User: What surface does this minibinder cover on its target, a DUF1318 domain-containing protein from Gammaproteobacteria?

Target: MKTISWSFLLLILTIGNAFAATLEEAKTAGQIGEKQDGYIGLVQNNVPADVVALINDVNAQRKQRYEQIARENGISVEDVAKLAFTRAFENTRSGHFVEASPGQWVRKP

Starting binder, 80 residues: MAALSGSRSSRRLRRRELFRRLRKLPSKTVAYQLGKIDAPELRKIFREIEIFLKRQEKHGGARGRLARLLRELRRRRRER

Here is the predicted structure of the unmutated complex.
């Protein structure tokens, strides 16, 4: 059973350190953008694995936070997420992508 | 003019129209929610969302993940 300790920990640490991308960098690269449903979406089909892992983590955090707000205020998670999109849209920088309609990405002017 | 709907010029006009509609979405979303909850509560929700999203922009990525991992490991130690 000794093989579980170091090899598995090194694998976990390596995976954990593979996330070098930030939301800002991935948005600037045109890889990801804000979806109307309040979550991050893929603009390109061929993005690095660390960007995919980044948005999965970000979206999981968003879901948890939206669920908390929804419970506290008696509205649906989907409604909280749509309200969040209104803020994310306003905060999106020029040149970054937002979803203008399902599947239709536009760069903010 | 309309017969060439796939032209580059038409796509640019469609994109501008989509963005114009998108710019109106925040006010429509707010109006819908004001039929369900009052304005002070909606402002509170927006403040909580804004704080959360700003944190995520600053801390989304390796640093934020590492900080959450370290917090979780410390929590498990205390639960022992």

Model: Mostly helices, plus a patch of strands. Binder helix 1 runs from target V106 past F89 to D79, while helix 2 crosses target L83, R87 and R62. All structures and outcomes here come from computation, with no affinity ever measured.

User: Classify the predicted effect of Q56L+E57A on binding: increased, decreased or unchanged.

Model: Greatly decreased. In binder helix 2, Q56 hydrogen-bonds to target R62 and the backbone of V58, while E57 forms a salt bridge with target K27. Leucine and alanine side chains can do neither, which may be why the mutant has no reliable pose.

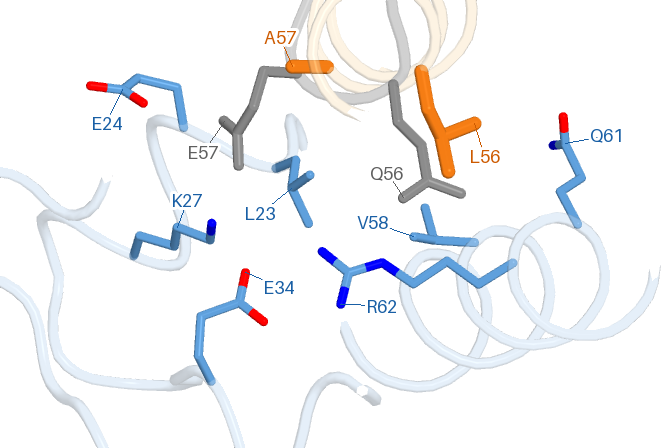
Q56L+E57A near target K27, V58 and R62, with old side chains gray, new ones orange and target residues blue. The close-ups each come from a single predicted structure, whose polar contacts are dashed; the description keeps to bonds found in a majority of the models.

User: Is K36H+E57I predicted to be a stronger or weaker binder than the running best, still the starting design?

Model: Weaker. K36 in helix 1 pairs with target D79, but the shorter, mostly neutral histidine keeps no steady contact. I57 rests against target E24 and gives up the salt bridge to K27. Either lost charge pair could be responsible.

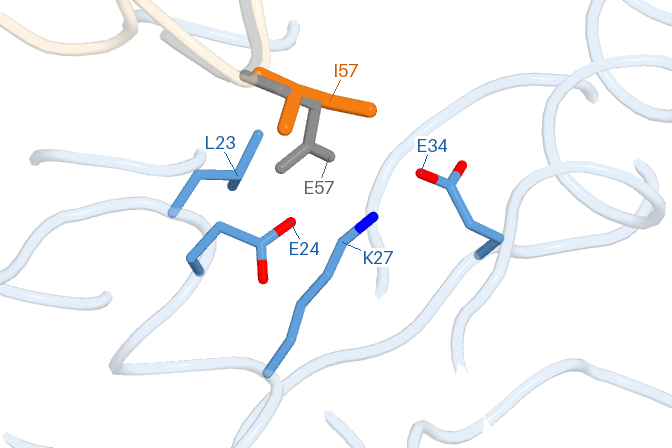
E57I near target E24 and K27.

User: What's the predicted binding outcome of E48Q+L53I?

Model: A reduction. Q48 replaces a likely repulsion from target E72 with a hydrogen bond. However, L53 sits against target A88, whereas I53 only grazes target R62 and Y66, and binder Q56 stops packing against target V58. Isoleucine's branching near the backbone may fit poorly, though the mutations are not separated.

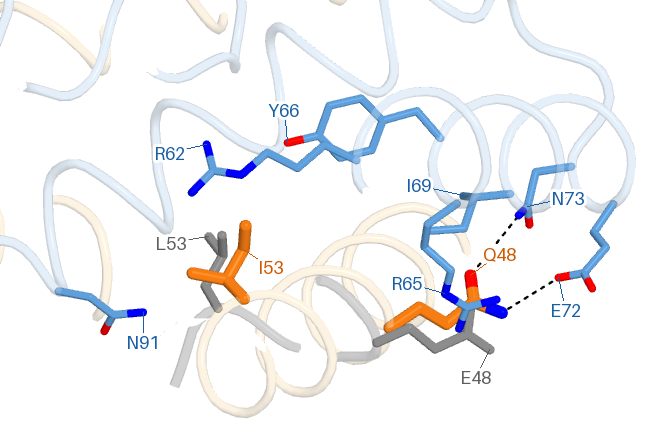
E48Q+L53I near target R62, Y66 and E72.

User: If F19M+L25I+L42K were the only difference from the running best, would predicted binding remain the same?

Model: No, it would fall sharply, with no dependable pose. In helix 1, F19 lies against target F89, K108 and P109, and L25 against target Q36 and F85. L42 in helix 2 touches target L83. Removing a ring, reshaping a leucine and adding charge beside a hydrophobic residue could each hurt.

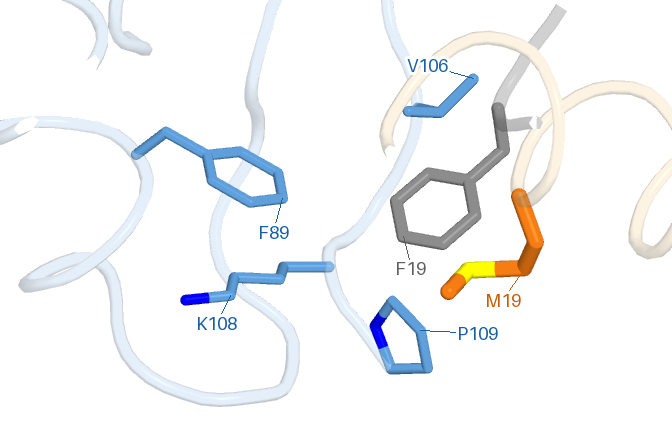
F19M near target F89, K108 and P109.

User: Categorise F19Y+F52Y+Q56E by prediction: affinity-enhancing, affinity-reducing or affinity-neutral.

Model: Strongly affinity-reducing. Hydroxyls are added to F19 and to F52, which lies along target Q61, R62 and R65. Glutamate at 56 cannot donate a hydrogen bond to the target backbone as glutamine can. No convincing pose emerges, so the blame cannot be divided.

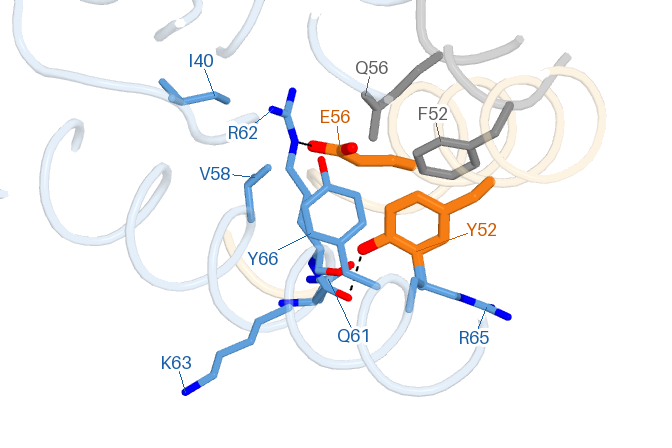
F52Y+Q56E near target V58, Q61, R62 and R65.

User: Does Y32L+E50L increase predicted binding, decrease it or leave it unchanged?

Model: It decreases it. Y32 in helix 1 only brushes target D79, and L32 has no lasting contact. E50 in helix 2 makes a salt bridge with target R87 and a hydrogen bond to N91; leucine merely leans on them, and the pose shifts. Losing those polar bonds is the likelier cause.

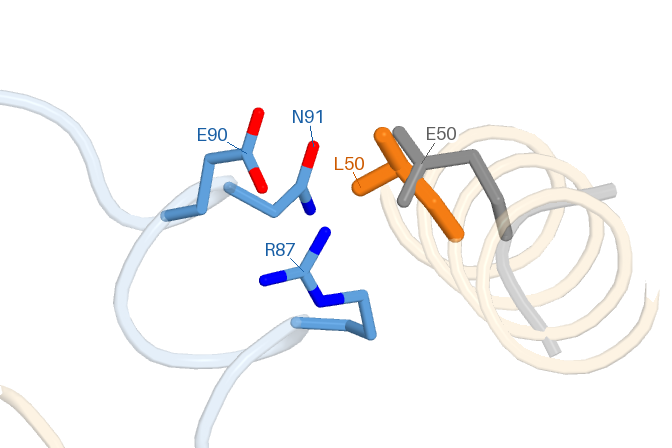
E50L near target R87 and N91.

User: Which better describes P26N+L70A in the prediction, a stronger binder or a weaker one?

Model: A stronger binder, and it becomes the running best. P26 touches target T86, while N26 reaches F85 too. Further along helix 1, L18 gains contact with target A100, and F19 with target V98 and R107. Replacing proline restores a backbone NH and may let the helix settle. Position 70 in helix 3 has no steady contact either way, but an indirect contribution remains possible.

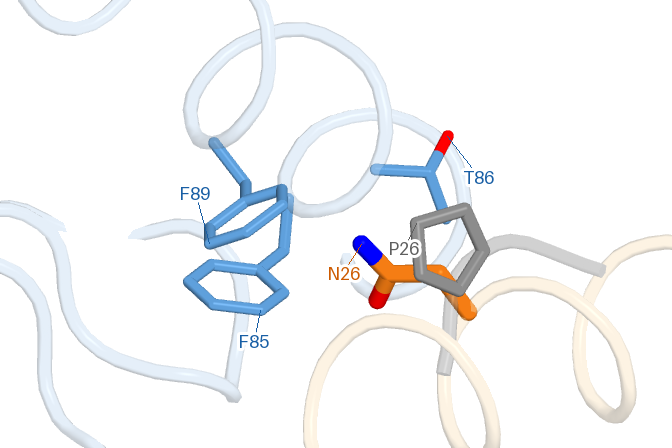
P26N near target F85, T86 and F89.

User: What outcome is predicted for I45M+E48L+L66T?

Model: A large reduction. I45 in helix 2 touches target I69 and N73, and methionine extends to I75 and L83 as well. Yet binder L18, T29 and I49 lose contact with target Q104, T86 and L83, respectively. L48 and T66 hold no steady contacts. The longer methionine may displace its neighbours, or threonine may unsettle helix 3.

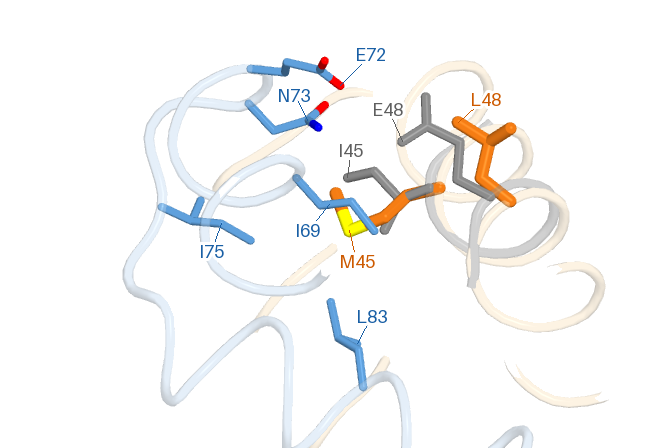
I45M+E48L near target I69, E72, N73, I75 and L83.

User: With only I45L+E57K changed, would predicted binding stay the same?

Model: No, it would drop steeply, leaving no trustworthy pose. Leucine reshapes the contact with target I69 and N73. Lysine puts a positive charge where E57 pairs with target K27, so repulsion is a plausible contributor.

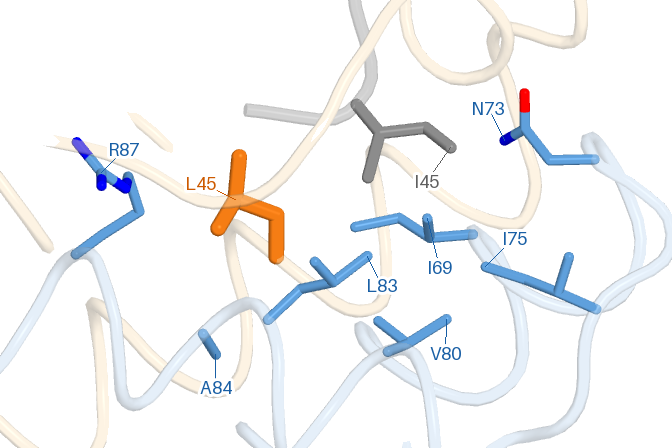
I45L near target I69 and N73, with the mutant overlaid on the earlier design's pose.

User: Is F46L+F52Y+Q56E expected to be affinity-enhancing, affinity-reducing or affinity-neutral?

Model: Strongly affinity-reducing, and the pose shifts. F46 in helix 2 lies on target L83 and R87; L46 keeps L83 but moves toward I69, N73, I75 and V80. Y52 leaves its site and only skims target R87 and N91. E56 forms a salt bridge with target R62, but loses the V58 backbone bond and approaches target E34, a like charge. That trade may drive the shift.

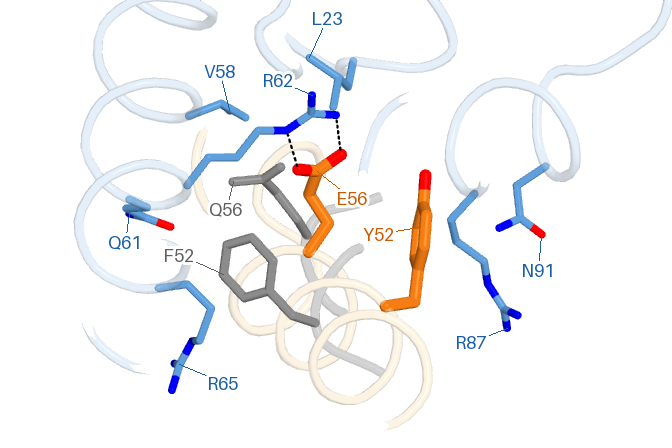
Q56E+F52Y near target L23, V58, R62, R87 and N91.

User: Classify the predicted effect of I37L+L53M+A70N on binding.

Model: Essentially unchanged, so it is not kept. In a binder loop, L37 settles against target I75, which I37 only grazes. M53 retains target A88 and adds A84, suggesting that a flexible, unbranched chain fits here. N70 has no steady contact.

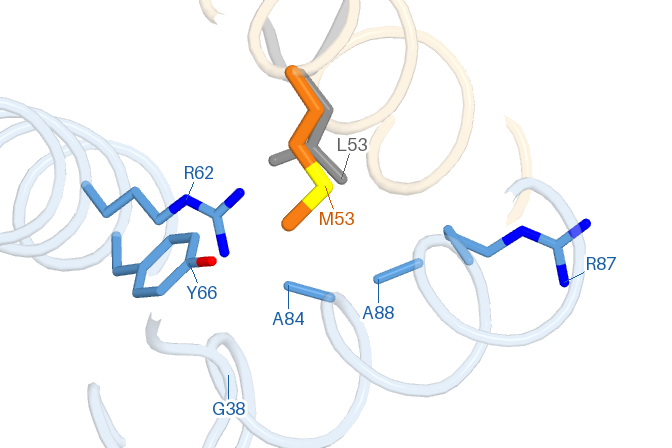
L53M near target A84 and A88.

User: Does E50V+R74L come out as a stronger or weaker binder?

Model: Much weaker in the prediction, without a reliable pose. Valine cannot reproduce E50's bonds to target R87 and N91, and it favors helices less. R74 in helix 3 has no steady target contact, so position 50 is the more obvious suspect.

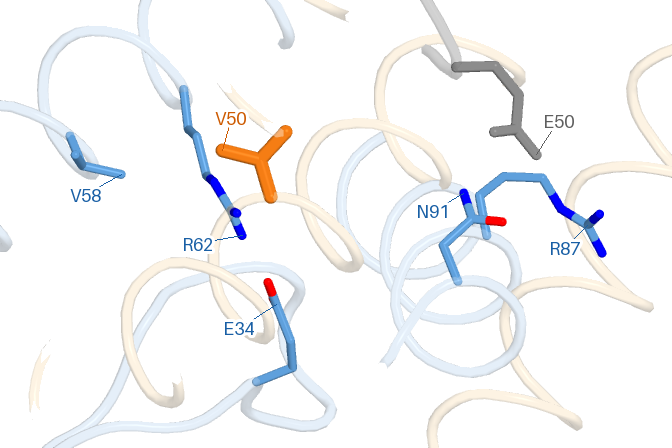
E50V near target R87 and N91, with the mutant overlaid on the earlier design's pose.

User: What's the computed binding outcome of I45V+A62V+R77E?

Model: No meaningful shift, and the running best stays. The smaller V45 still touches target I69 and N73, apparently preserving what isoleucine supplies. In helix 3, A62 only brushes target L54 and D57, while V62 and both versions of position 77 lack steady contacts.

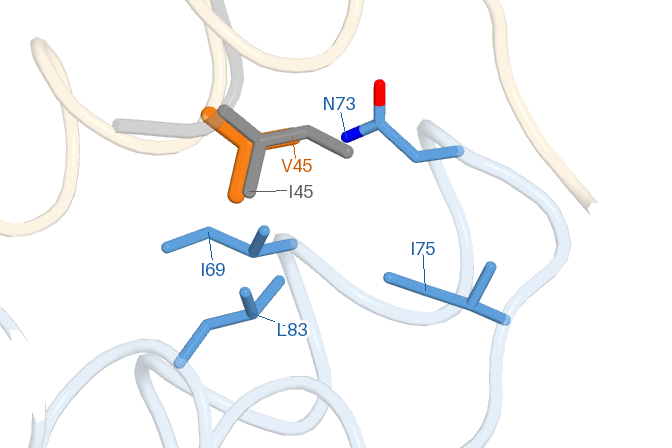
I45V near target I69 and N73.

User: If F19W+N26A+Q33M were the only difference, would predicted binding hold level?

Model: No, it would decrease greatly, with no convincing pose. F19 now nestles among target F89, V98 and V106 through P109, where tryptophan may be too bulky. Alanine trims the side chain touching target F85 and T86, and methionine cannot make Q33's hydrogen bond to target D79. Their separate effects are unresolved.

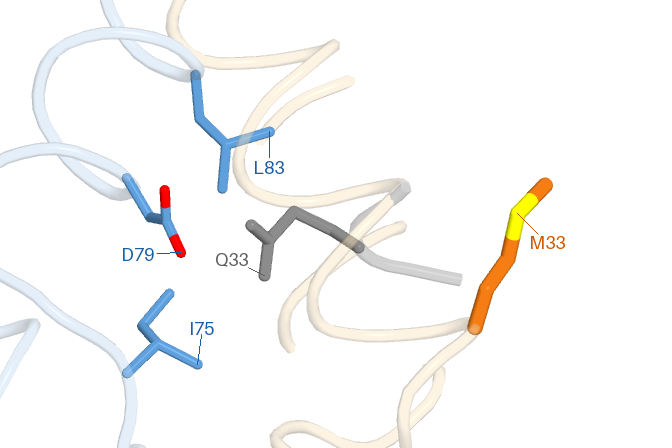
Q33M near target I75, D79 and L83, with the mutant overlaid on the earlier design's pose.

User: Categorise the predicted effect of F46N+Q56L on affinity.

Model: Strongly affinity-reducing. The binder adopts a different pose, where N46 hydrogen-bonds to target N17 and L56 has no steady partner. Losing both hydrophobic cover for target L83 and the bonds to target V58 and R62 probably undermines the original site.

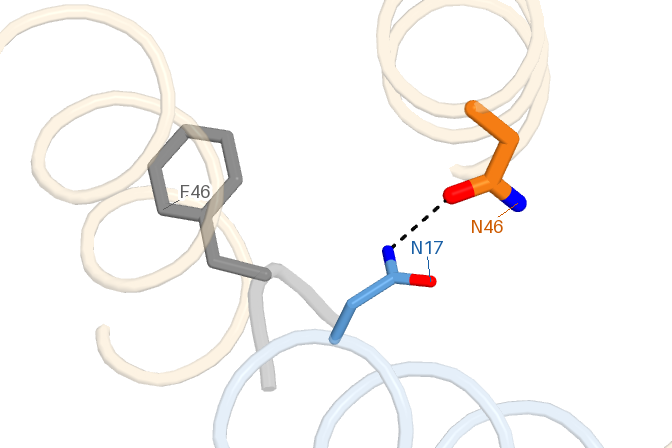
F46N near target N17, with the old binder overlaid on the new pose.

User: Is predicted binding increased, decreased or unchanged by E50D+R65K?

Model: About unchanged, so neither mutation is carried forward. Aspartate keeps the bonds to target R87 and N91, suggesting that charge matters more than length at 50. K65 in helix 3 gains a salt bridge with target D57, without evident net benefit.

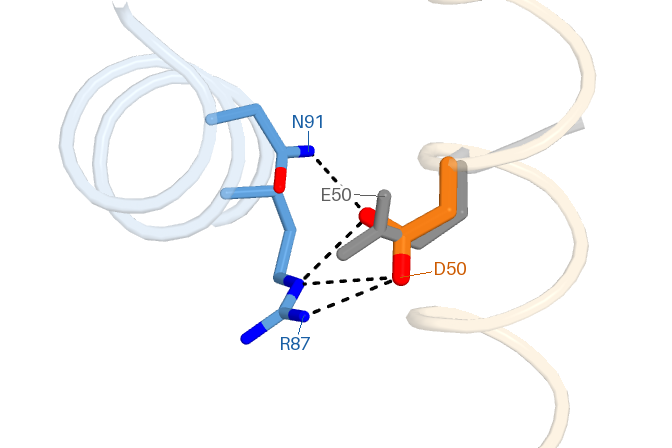
E50D near target R87 and N91.

User: Is Q33M+F46L+F52Y modelled as a stronger binder or a weaker one?

Model: Stronger, and it becomes the running best. M33 trades its hydrogen bond to target D79 for added packing against I75. L46 keeps target L83 and R87. Y52 hydrogen-bonds to the backbone of target Q61 and R62, which phenylalanine's ring cannot do. These gains may outweigh the loss of E50's bond to target N91 and I45's contact with target I69.

No single mutation can take the credit. All three also appear in much poorer mutants, alongside Q56E or F19W+N26A, which suggests that their companions matter.

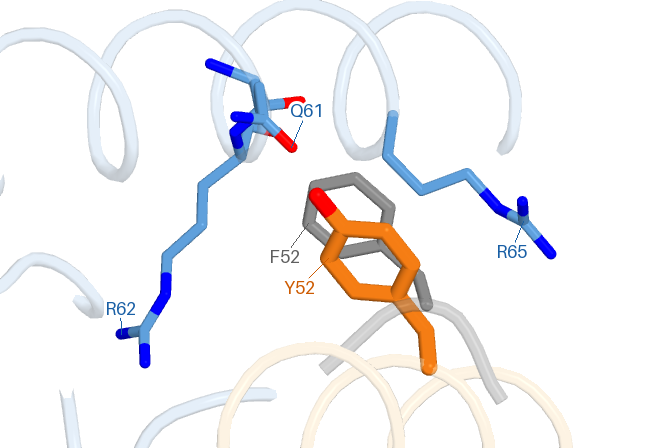
F52Y near target Q61, R62 and R65.

User: What binding outcome is expected from R15P+L18A?

Model: No meaningful shift, and it is not adopted. R15 rests on target V106, which proline hardly reaches. A18 touches V106 instead of L18's partners, target A100 and Q104. Binder E57 also gains a backbone hydrogen bond with target E24. This end of helix 1 seems tolerant.

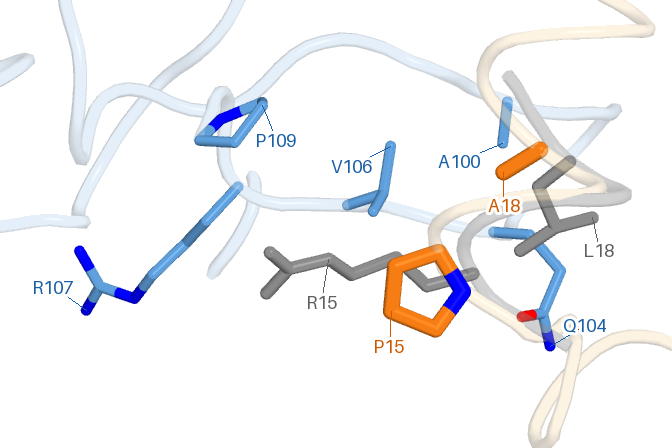
R15P+L18A near target A100, Q104 and V106.

User: Would predicted binding remain the same with G60E+L66N?

Model: No, it would decrease sharply, with no dependable pose. G60 in helix 2 sits close to target L54, V58 and Q61, perhaps leaving no room for glutamate. L66 in helix 3 now touches target L13, a hydrophobic partner ill suited to asparagine. Either could account for the loss.

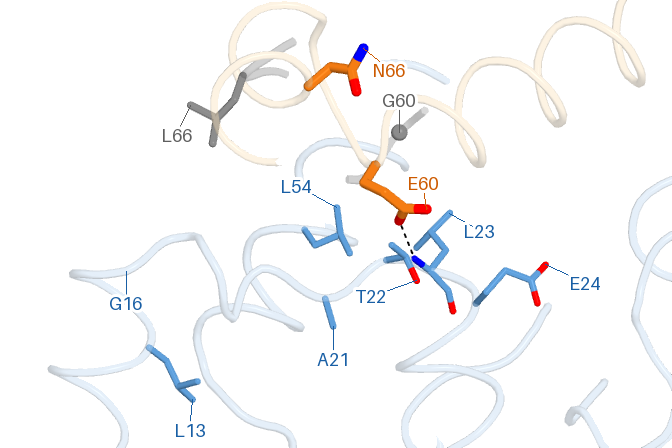
G60E+L66N near target L13, L23 and L54.

User: Which design is best overall?

Model: The one carrying P26N+L70A and Q33M+F46L+F52Y, predicted to bind far better than the start, with a confidently modelled interface.

Final binder: MAALSGSRSSRRLRRRELFRRLRKLNSKTVAYMLGKIDAPELRKILREIEIYLKRQEKHGGARGRLARLARELRRRRRER

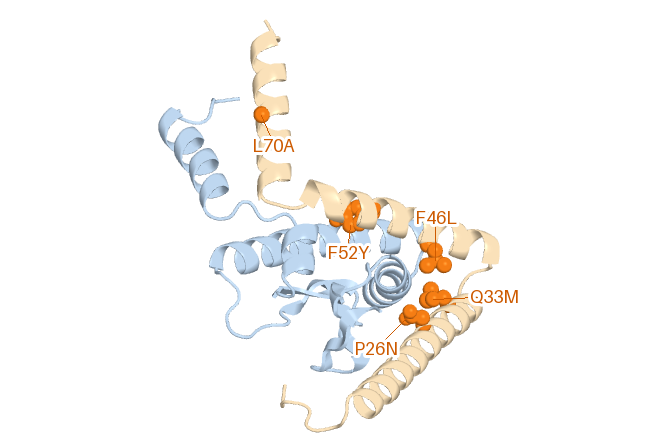
The whole final complex, with the target pale blue, the binder pale orange and side chains that differ from the start as orange spheres.

User: What does this target want from a binder?

Model: Since the mutations come in groups, the preferences are inferred. In helix 1, the predictions favor phenylalanine at 19 between target F89 and the strands, L22 against target F85 and F89, and asparagine over proline at 26. Methionine at 33 suits target I75 and L83, with K36 pairing with target D79.

In helix 2, they favor hydrophobic residues at 42, 46 and 49 around target L83, isoleucine or valine at 45, and leucine or methionine at 53. Polar partners complete the interface: an acid at 50 for target R87, tyrosine at 52 and glutamine at 56 for the target backbone, and glutamate at 57 for target K27.

They argue against replacing F19, Q56 or E57, putting a hydrophobic residue at 50, or making 42, 46 or 66 polar, and suggest caution in enlarging G60. Extra contacts alone do not ensure better predicted binding, especially when existing ones are displaced.